Side-chain swaps in a minibinder against a DsrE family protein

Target, a DsrE family protein from the Terrabacteria group (possibly one domain of it): MNKNELNVLWTNGDPITSEHFLLLYTINAQKRGWFDQVNIIVWGSPAKLIIENKRIQELVKEAMAIGVNVSGCLHCAQELGVDKELEAMGIKLEYKGIPLTELIKGDHKLITI

Starting binder, 82 residues: SPSEEELEEDIEGLVRVIGRRAKLSEREYEELLRELLKAAKKGDAKALKEIIEKRFGELLKKDENFANNIKARLARIIEKMN

The predicted pose of the binder on its target:
């Protein structure tokens, strides 16, 4: 059981909030060891934001380089037409319905931004 | 320099993760931080690995998730030392 693991469901496609809250916090939390592991789950418009916004894309790559685990919903990415681009960045895409349900029902730290 | 500051932040993060898992006292935390910073500033990757293995080798063997986390953090630190 990994109670020092943070899970962030990223659904807010606003670039200001994404850069100045979500990515700033998760990068610092990982780098500074505030959690043992930070995981980001990309679901919805942020899948397109990552591909279309150069600054956001750079920050996601930085987060991944320091060990933040970034994954996304395969179905959503396919519907938005960005699945191949996200996979090219190393972002794992999989069906997320059951994994998200398990995070919600279990003893996990989960926040939505 | 920015790379020296980043290296110090990475070492502090590593020590915080170790200290939490190994339940280090404040004195043990400060000692480990000092030792790892000294080795990192010298560019001594071997010393970094040896300090951690010598003091936490048993914990690394019995906790696979912890060991994988520490190895990943060490790899990134060593990469930045070059």
């Amino acid at each position: 059981m990994n109670k020092n693991e943070l899970n962030v469901l990223w659904t807010n496609g606003d670039p200001i909030t994404s850069e100045h809250f979500l990515l700033l916090y998760t990068i610092n939390a990982q780098k500074r060891g505030w959690f043992d592991q930070v995981n980001i789950i990309v679901w919805g418009s942020p899948a397109k934001l990552i591909i279309e916004n150069k600054r956001i894309q750079e920050l996601v790559k930085e987060a991944m380089a320091i060990g933040v685990n970034v994954s996304g919903c395969l179905h959503c990415a396919q519907e938005l037409g960005v699945d191949k681009e996200l996979e090219a960045m190393g972002i794992k895409l999989e069906y997320k319905g059951i994994p998200l349900t398990e995070l919600i029902k279990g003893d996990h730290k989960l926040i939505t931004i | 320099s920015p790379s020296e500051e980043e290296l110090e932040e990475d070492i502090e993060g590593l020590v915080r993760v170790i200290g939490r898992r190994a339940k280090l006292s404040e004195r043990e935390y400060e000692e480990l931080l000092r030792e790892l910073l000294k080795a990192a500033k010298k560019g001594d990757a071997k010393a970094l690995k040896e300090i951690i293995e010598k003091r936490f080798g048993e914990l690394l063997k019995k906790d696979e998730n912890f060991a994988n986390n520490i190895k990943a953090r060490l790899a990134r630190i060593i990469e930045k030392m070059n």

Nothing here is measured experimentally; all structures and effects on binding are computational predictions.

1. It seems that the swap R73N, when placed in the starting binder, our first working design, is very unfavorable to predicted binding. R73, on binder helix 4, hydrogen-bonds to the backbone of target Q30, and without it no reliable complex emerges. Asparagine can also donate hydrogen bonds, but is probably too short to reach. R73 stays.

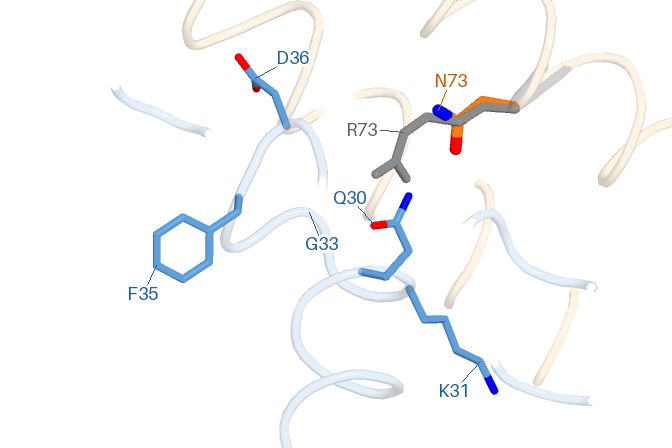
R73N overlaid on the earlier pose near target Q30, K31 and D36, with the old side chain gray, the new one orange and target residues blue. Dashes in these pictures mark polar contacts in a single prediction; the text counts only contacts that most of the models share.

2. Next to the working design, the R16M/R20N/R73E variant is predicted to bind much worse. On binder helix 1, R16 hydrogen-bonds to the backbone of target R32 and rests on G33 and W34. R20 touches target N4, hydrogen-bonds to the G33 backbone and forms a salt bridge with D36. With these arginines and R73 gone together, the model finds no convincing placement, and the blame cannot be divided. The swaps are dropped.

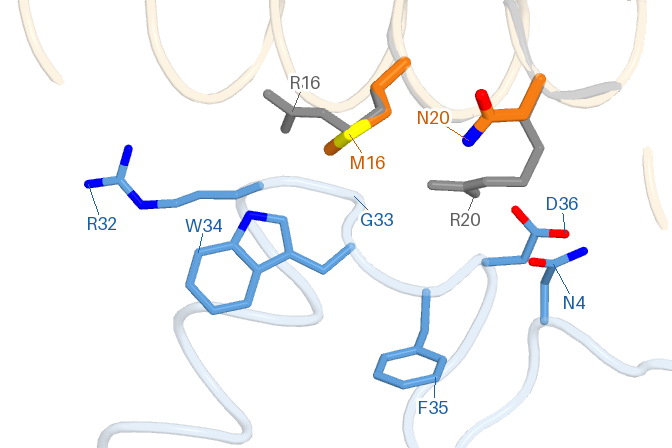
R20N and R16M overlaid on the earlier pose, beside target N4 and R32 through D36.

3. The D10W/R16I/R76V variant, set against the working design, is a roughly equivalent binder in the prediction. D10 only grazes target K31, whereas W10 lies against K31 and I66. I16 and V76 keep contact with target G33 and I66, respectively, but lose the arginines' backbone hydrogen bonds. Binder R73 adds one to the backbone of target D36. Gains and losses may cancel, and the working design is unchanged.

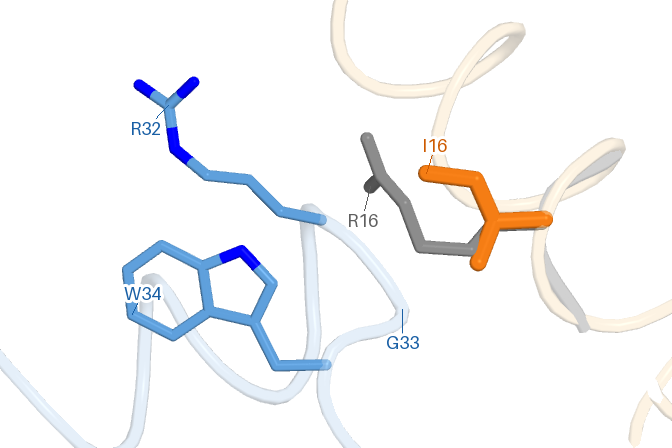
R16I with target R32, G33 and W34.

4. Predicted affinity after G13W/R16Q/R20H stands far below that of the working design. Binder G13 sits at the edge of contact with target K31, R32 and G33, so tryptophan may not fit. Shortening residues 16 and 20 could also break their hold on the target loop around G33. The variant has no dependable pose to distinguish these explanations, and is discarded.

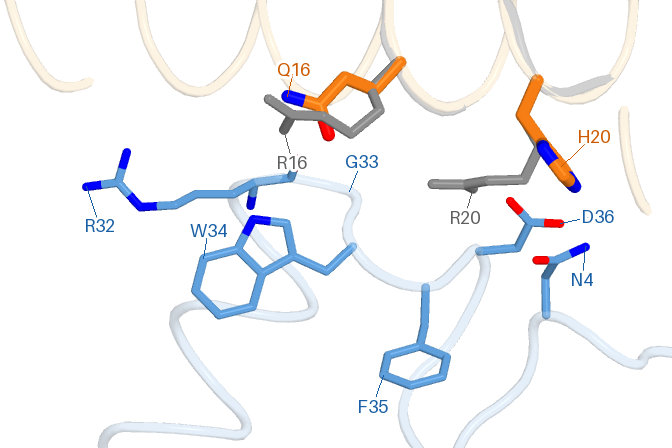
R20H and R16Q overlaid on the earlier pose, beside target N4 and R32 through D36.

5. It seems that R76F, when placed in the working design, is unfavorable to predicted binding. R76, on helix 4, both leans on target I66 and hydrogen-bonds to its backbone. Phenylalanine keeps only the nonpolar contact. A new hydrogen bond from binder N69 to target Q37 apparently does not compensate, so R76 stays.

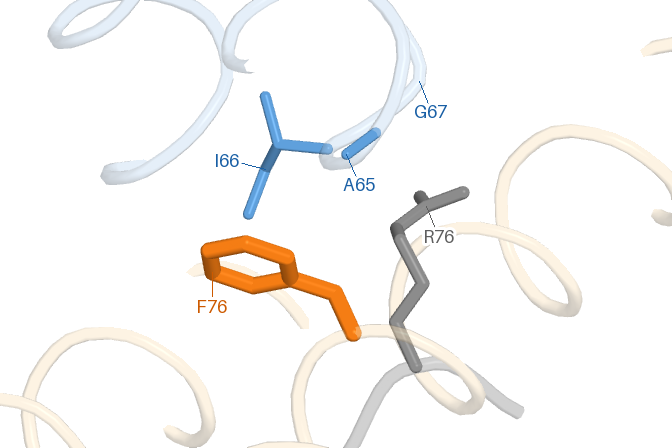
R76F with target A65, I66 and G67.

6. Next to the working design, the D10A/G13A/R73Y variant is expected to bind much worse. Binder D10 and G13 have only glancing contacts to lose, while R73 has its hydrogen bond to target Q30. The complex becomes uncertain. Step 1 makes the loss of R73 a plausible cause, though the alanines may contribute. None is kept.

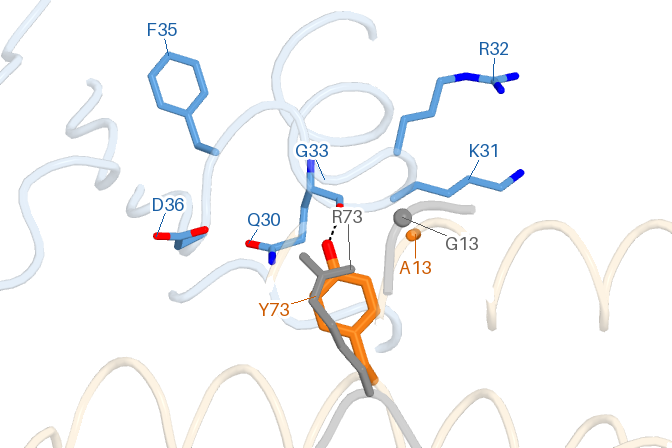
R73Y and G13A with target Q30 through G33, F35 and D36.

7. The E9A/R76N variant, set against the working design, is a weaker predicted binder. E9, on helix 1, forms salt bridges with target K31 and R32, which alanine cannot do. Asparagine also offers less reach than R76 toward target I66. Either loss could matter, but the variant's placement is too uncertain to say, and both swaps are set aside.

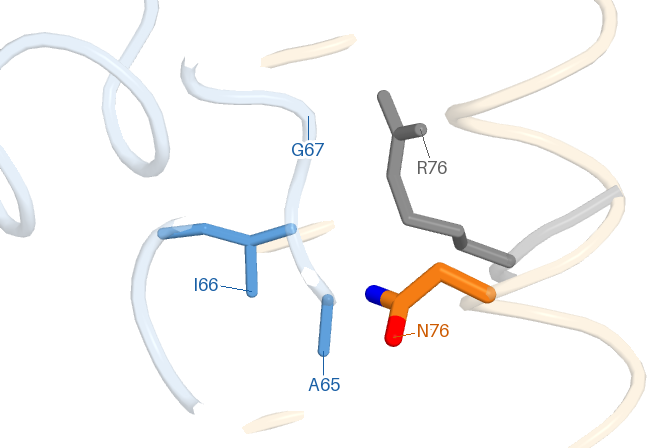
R76N with target A65, I66 and G67.

8. Modelled affinity after R16W/V17L stands well below that of the working design. R16 loses the guanidinium group that bonds to the backbone of target R32, and V17, which sits against target D36, grows larger. No trustworthy pose results. Since step 3 tolerates isoleucine at 16, crowding may explain this better than the missing hydrogen bond alone. Neither swap is retained.

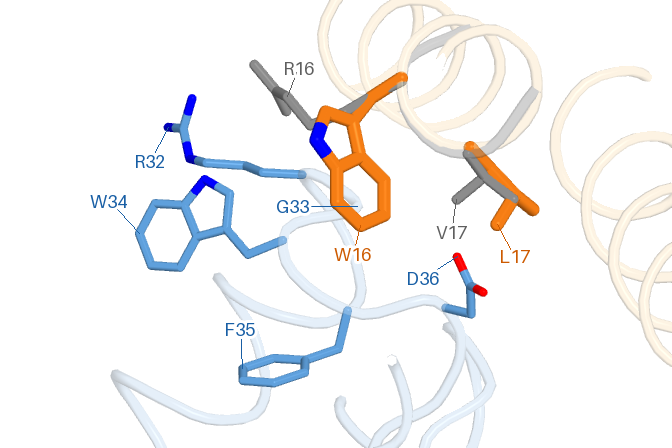
R16W and V17L overlaid on the earlier pose, beside target R32 through D36.

9. It seems that R16I/R20Q/R73H, when placed in the working design, is strongly unfavorable to predicted binding. The binder no longer settles reliably on the target. I16 is tolerated in step 3, so suspicion falls on the other two swaps: glutamine cannot form R20's salt bridge with target D36, and histidine may fall short of the target Q30 backbone. The arginines stay.

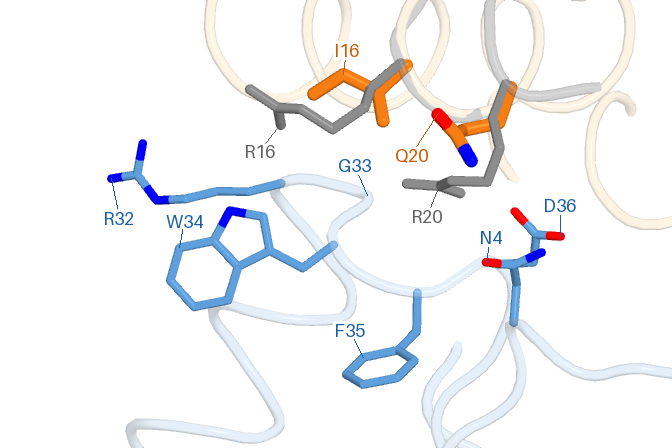
R20Q and R16I overlaid on the earlier pose, beside target N4 and R32 through D36.

10. Next to the working design, the D10T variant is predicted to bind much better. Like aspartate, threonine only brushes target K31, though it now also grazes I66. The clearer changes lie elsewhere: binder E6 comes to rest on target K31, and R73 hydrogen-bonds to the backbone of target D36. A small, uncharged side chain may let helix 1 seat better, although the contacts only partly explain so large a gain. D10T joins the working design.

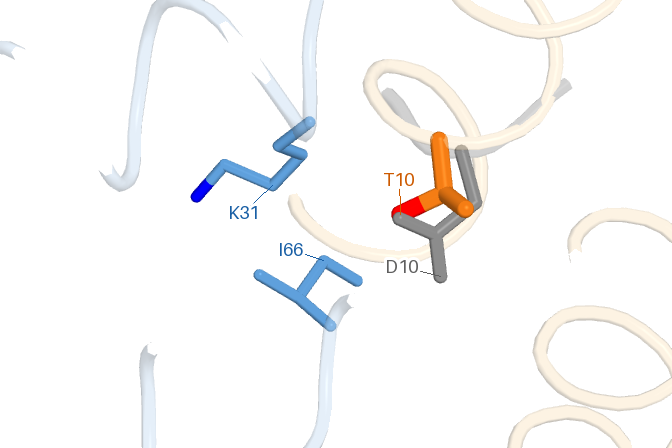
D10T with target K31 and I66.

11. The N65R/R76Y/K80S variant, set against the working design, is a stronger predicted binder. On helix 4, N65 has no lasting contact, while R65 forms a salt bridge with target E5. Residue 76 goes from touching only target I66 to lying against K31, A65 and I66 and hydrogen-bonding to K31 and E62. Tyrosine's hydroxyl may supply what phenylalanine lacks in step 5. S80 gives up a faint touch on target I66. Binder R73 gains packing on target Q30, while E6 loses its packing on K31, E9 its salt bridge to K31, and R16 its packing on G33. All three swaps go forward, with their separate contributions unresolved.

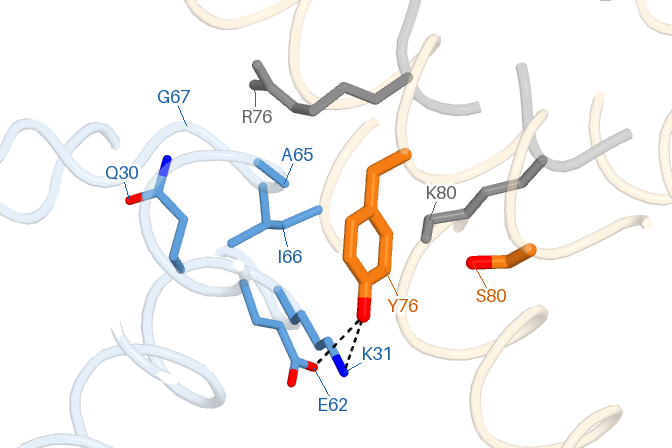
R76Y and K80S with target Q30, K31, E62, A65, I66 and G67.

12. Predicted affinity after I18L/L59M stands above that of the working design. Neither position, on binder helices 1 and 3, touches the target steadily before or after. The one contact gained is a hydrogen bond from binder R73 to the backbone of target D36. Altered packing within the binder might position the helices better, but this is only an inference. Both swaps are kept.

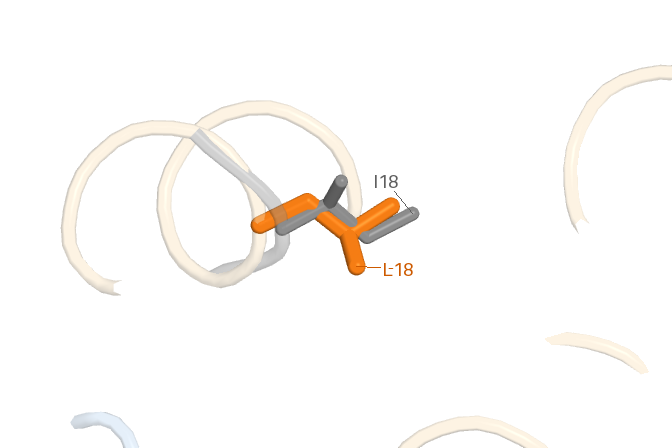
I18L, with no target residue close enough to be drawn.

13. It seems that T10D, when placed in the working design, is very unfavorable to predicted binding. T10 by now packs against target K31, whereas aspartate hardly reaches it, and binder E6 loses a salt bridge to the same lysine. Added contacts from binder R16 to target G33 and from R20 to target N4 do not make up for this. The reversal agrees with step 10: a nearby lysine does not guarantee that an acid will help. T10 stays.

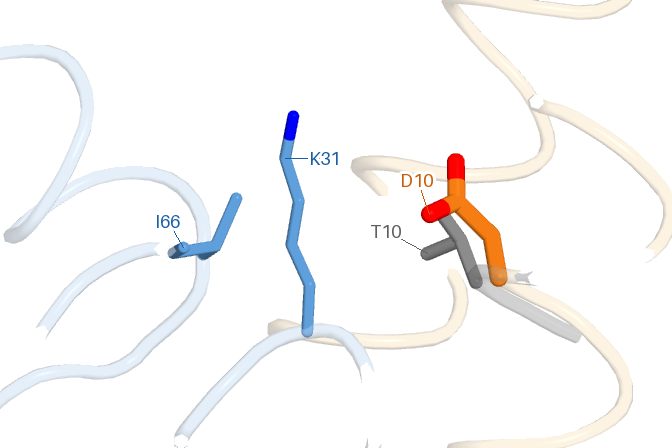
T10D with target K31 and I66.

14. Next to the working design, the R16E/R20Y/N69I variant is expected to bind far worse. Binder N69 hydrogen-bonds to target Q30, Q37 and the D36 backbone, which an isoleucine side chain cannot do. Glutamate at 16 cannot donate to the target R32 backbone, and tyrosine at 20 has no charge to pair with D36. With so much of the polar network removed, no credible pose remains, and the swaps are dropped.

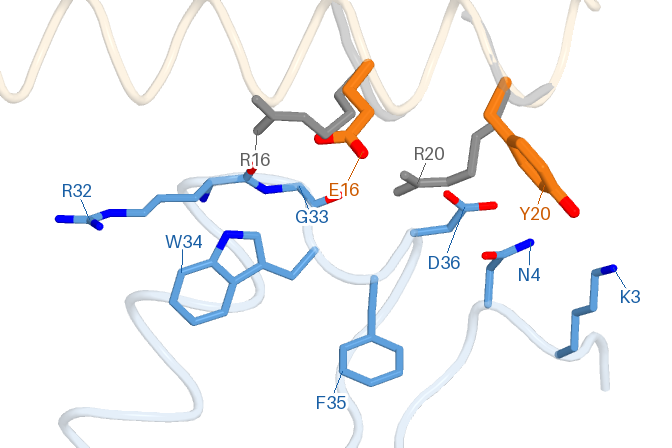
R20Y and R16E overlaid on the earlier pose, beside target K3, N4 and R32 through D36.

15. The E53R/E79R/S80L variant, set against the working design, is a stronger binder in the model. None of the old side chains contacts the target steadily, and of the new ones only R79 skims target A65. Binder Y76 even loses its hydrogen bond to target K31. The contacts do not explain the gain; a more positive charge, or leucine's preference for helices, might. All three swaps are carried forward.

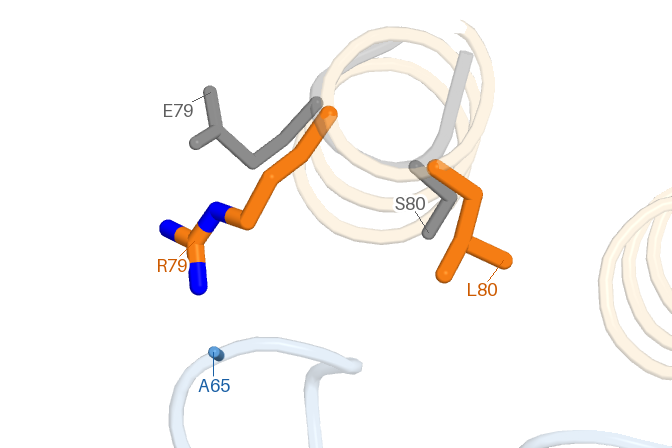
E79R and S80L with target A65.

16. Computed affinity after R73K/Y76L/R79Q stands far below that of the working design. K73 keeps the hydrogen bond to the backbone of target Q30 but loses the one to D36, and packs on K31 instead of Q30. L76 still meets target K31 and I66, but loses A65 and E62, and Q79 makes no steady contact. Binder V17 and R20 gain contacts with target G33 and N4, respectively, while E6 loses packing on K31 and N69 its bond to Q30. Preserving charge at 73 and hydrophobicity at 76 appears insufficient, though no swap is isolated. The variant is discarded.

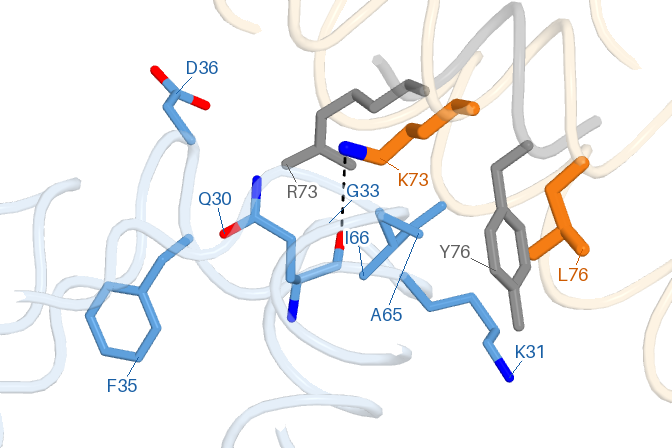
R73K and Y76L with target Q30, K31, G33, F35, D36, A65 and I66.

The best design overall comes from step 15. It carries D10T, I18L, E53R, L59M, N65R, R76Y, E79R and K80L, has a confidently modelled interface, and is predicted to bind far better than the start.

Final binder: SPSEEELEETIEGLVRVLGRRAKLSEREYEELLRELLKAAKKGDAKALKEIIRKRFGEMLKKDERFANNIKARLAYIIRLMN

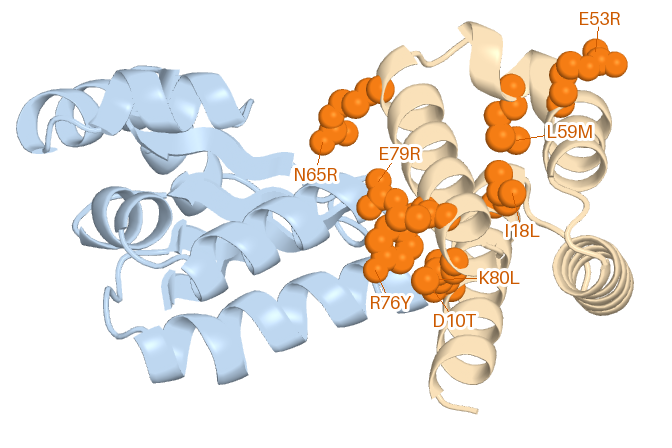
The whole final complex, with the target pale blue, the binder pale orange and side chains that differ from the start as orange spheres.

The predictions favor a binder whose helices 1 and 4 offer hydrogen-bond donors to the target backbone from Q30 to D36. Arginine at binder 73 reaches target Q30 and D36, arginine at 20 bonds to G33 and pairs with D36, and asparagine at 69 links Q30, D36 and Q37. Every variant that replaces R73 or R20 is predicted to bind much worse, although only R73 is changed alone. R16 bonds to target R32 but appears more negotiable.

Around this center, the predictions favor threonine at binder 10 against target K31, and tyrosine at 76, with its ring on the K31/A65/I66 patch and its hydroxyl available to E62. Binder E6, E9 and R65 complement the charges of target K31, R32 and E5, respectively, though E6 also lies near the like-charged target E62. The main things to avoid are aspartate at 10, shorter side chains at 20 and 73, phenylalanine at 76 and, more tentatively, added bulk at 13, 16 and 17.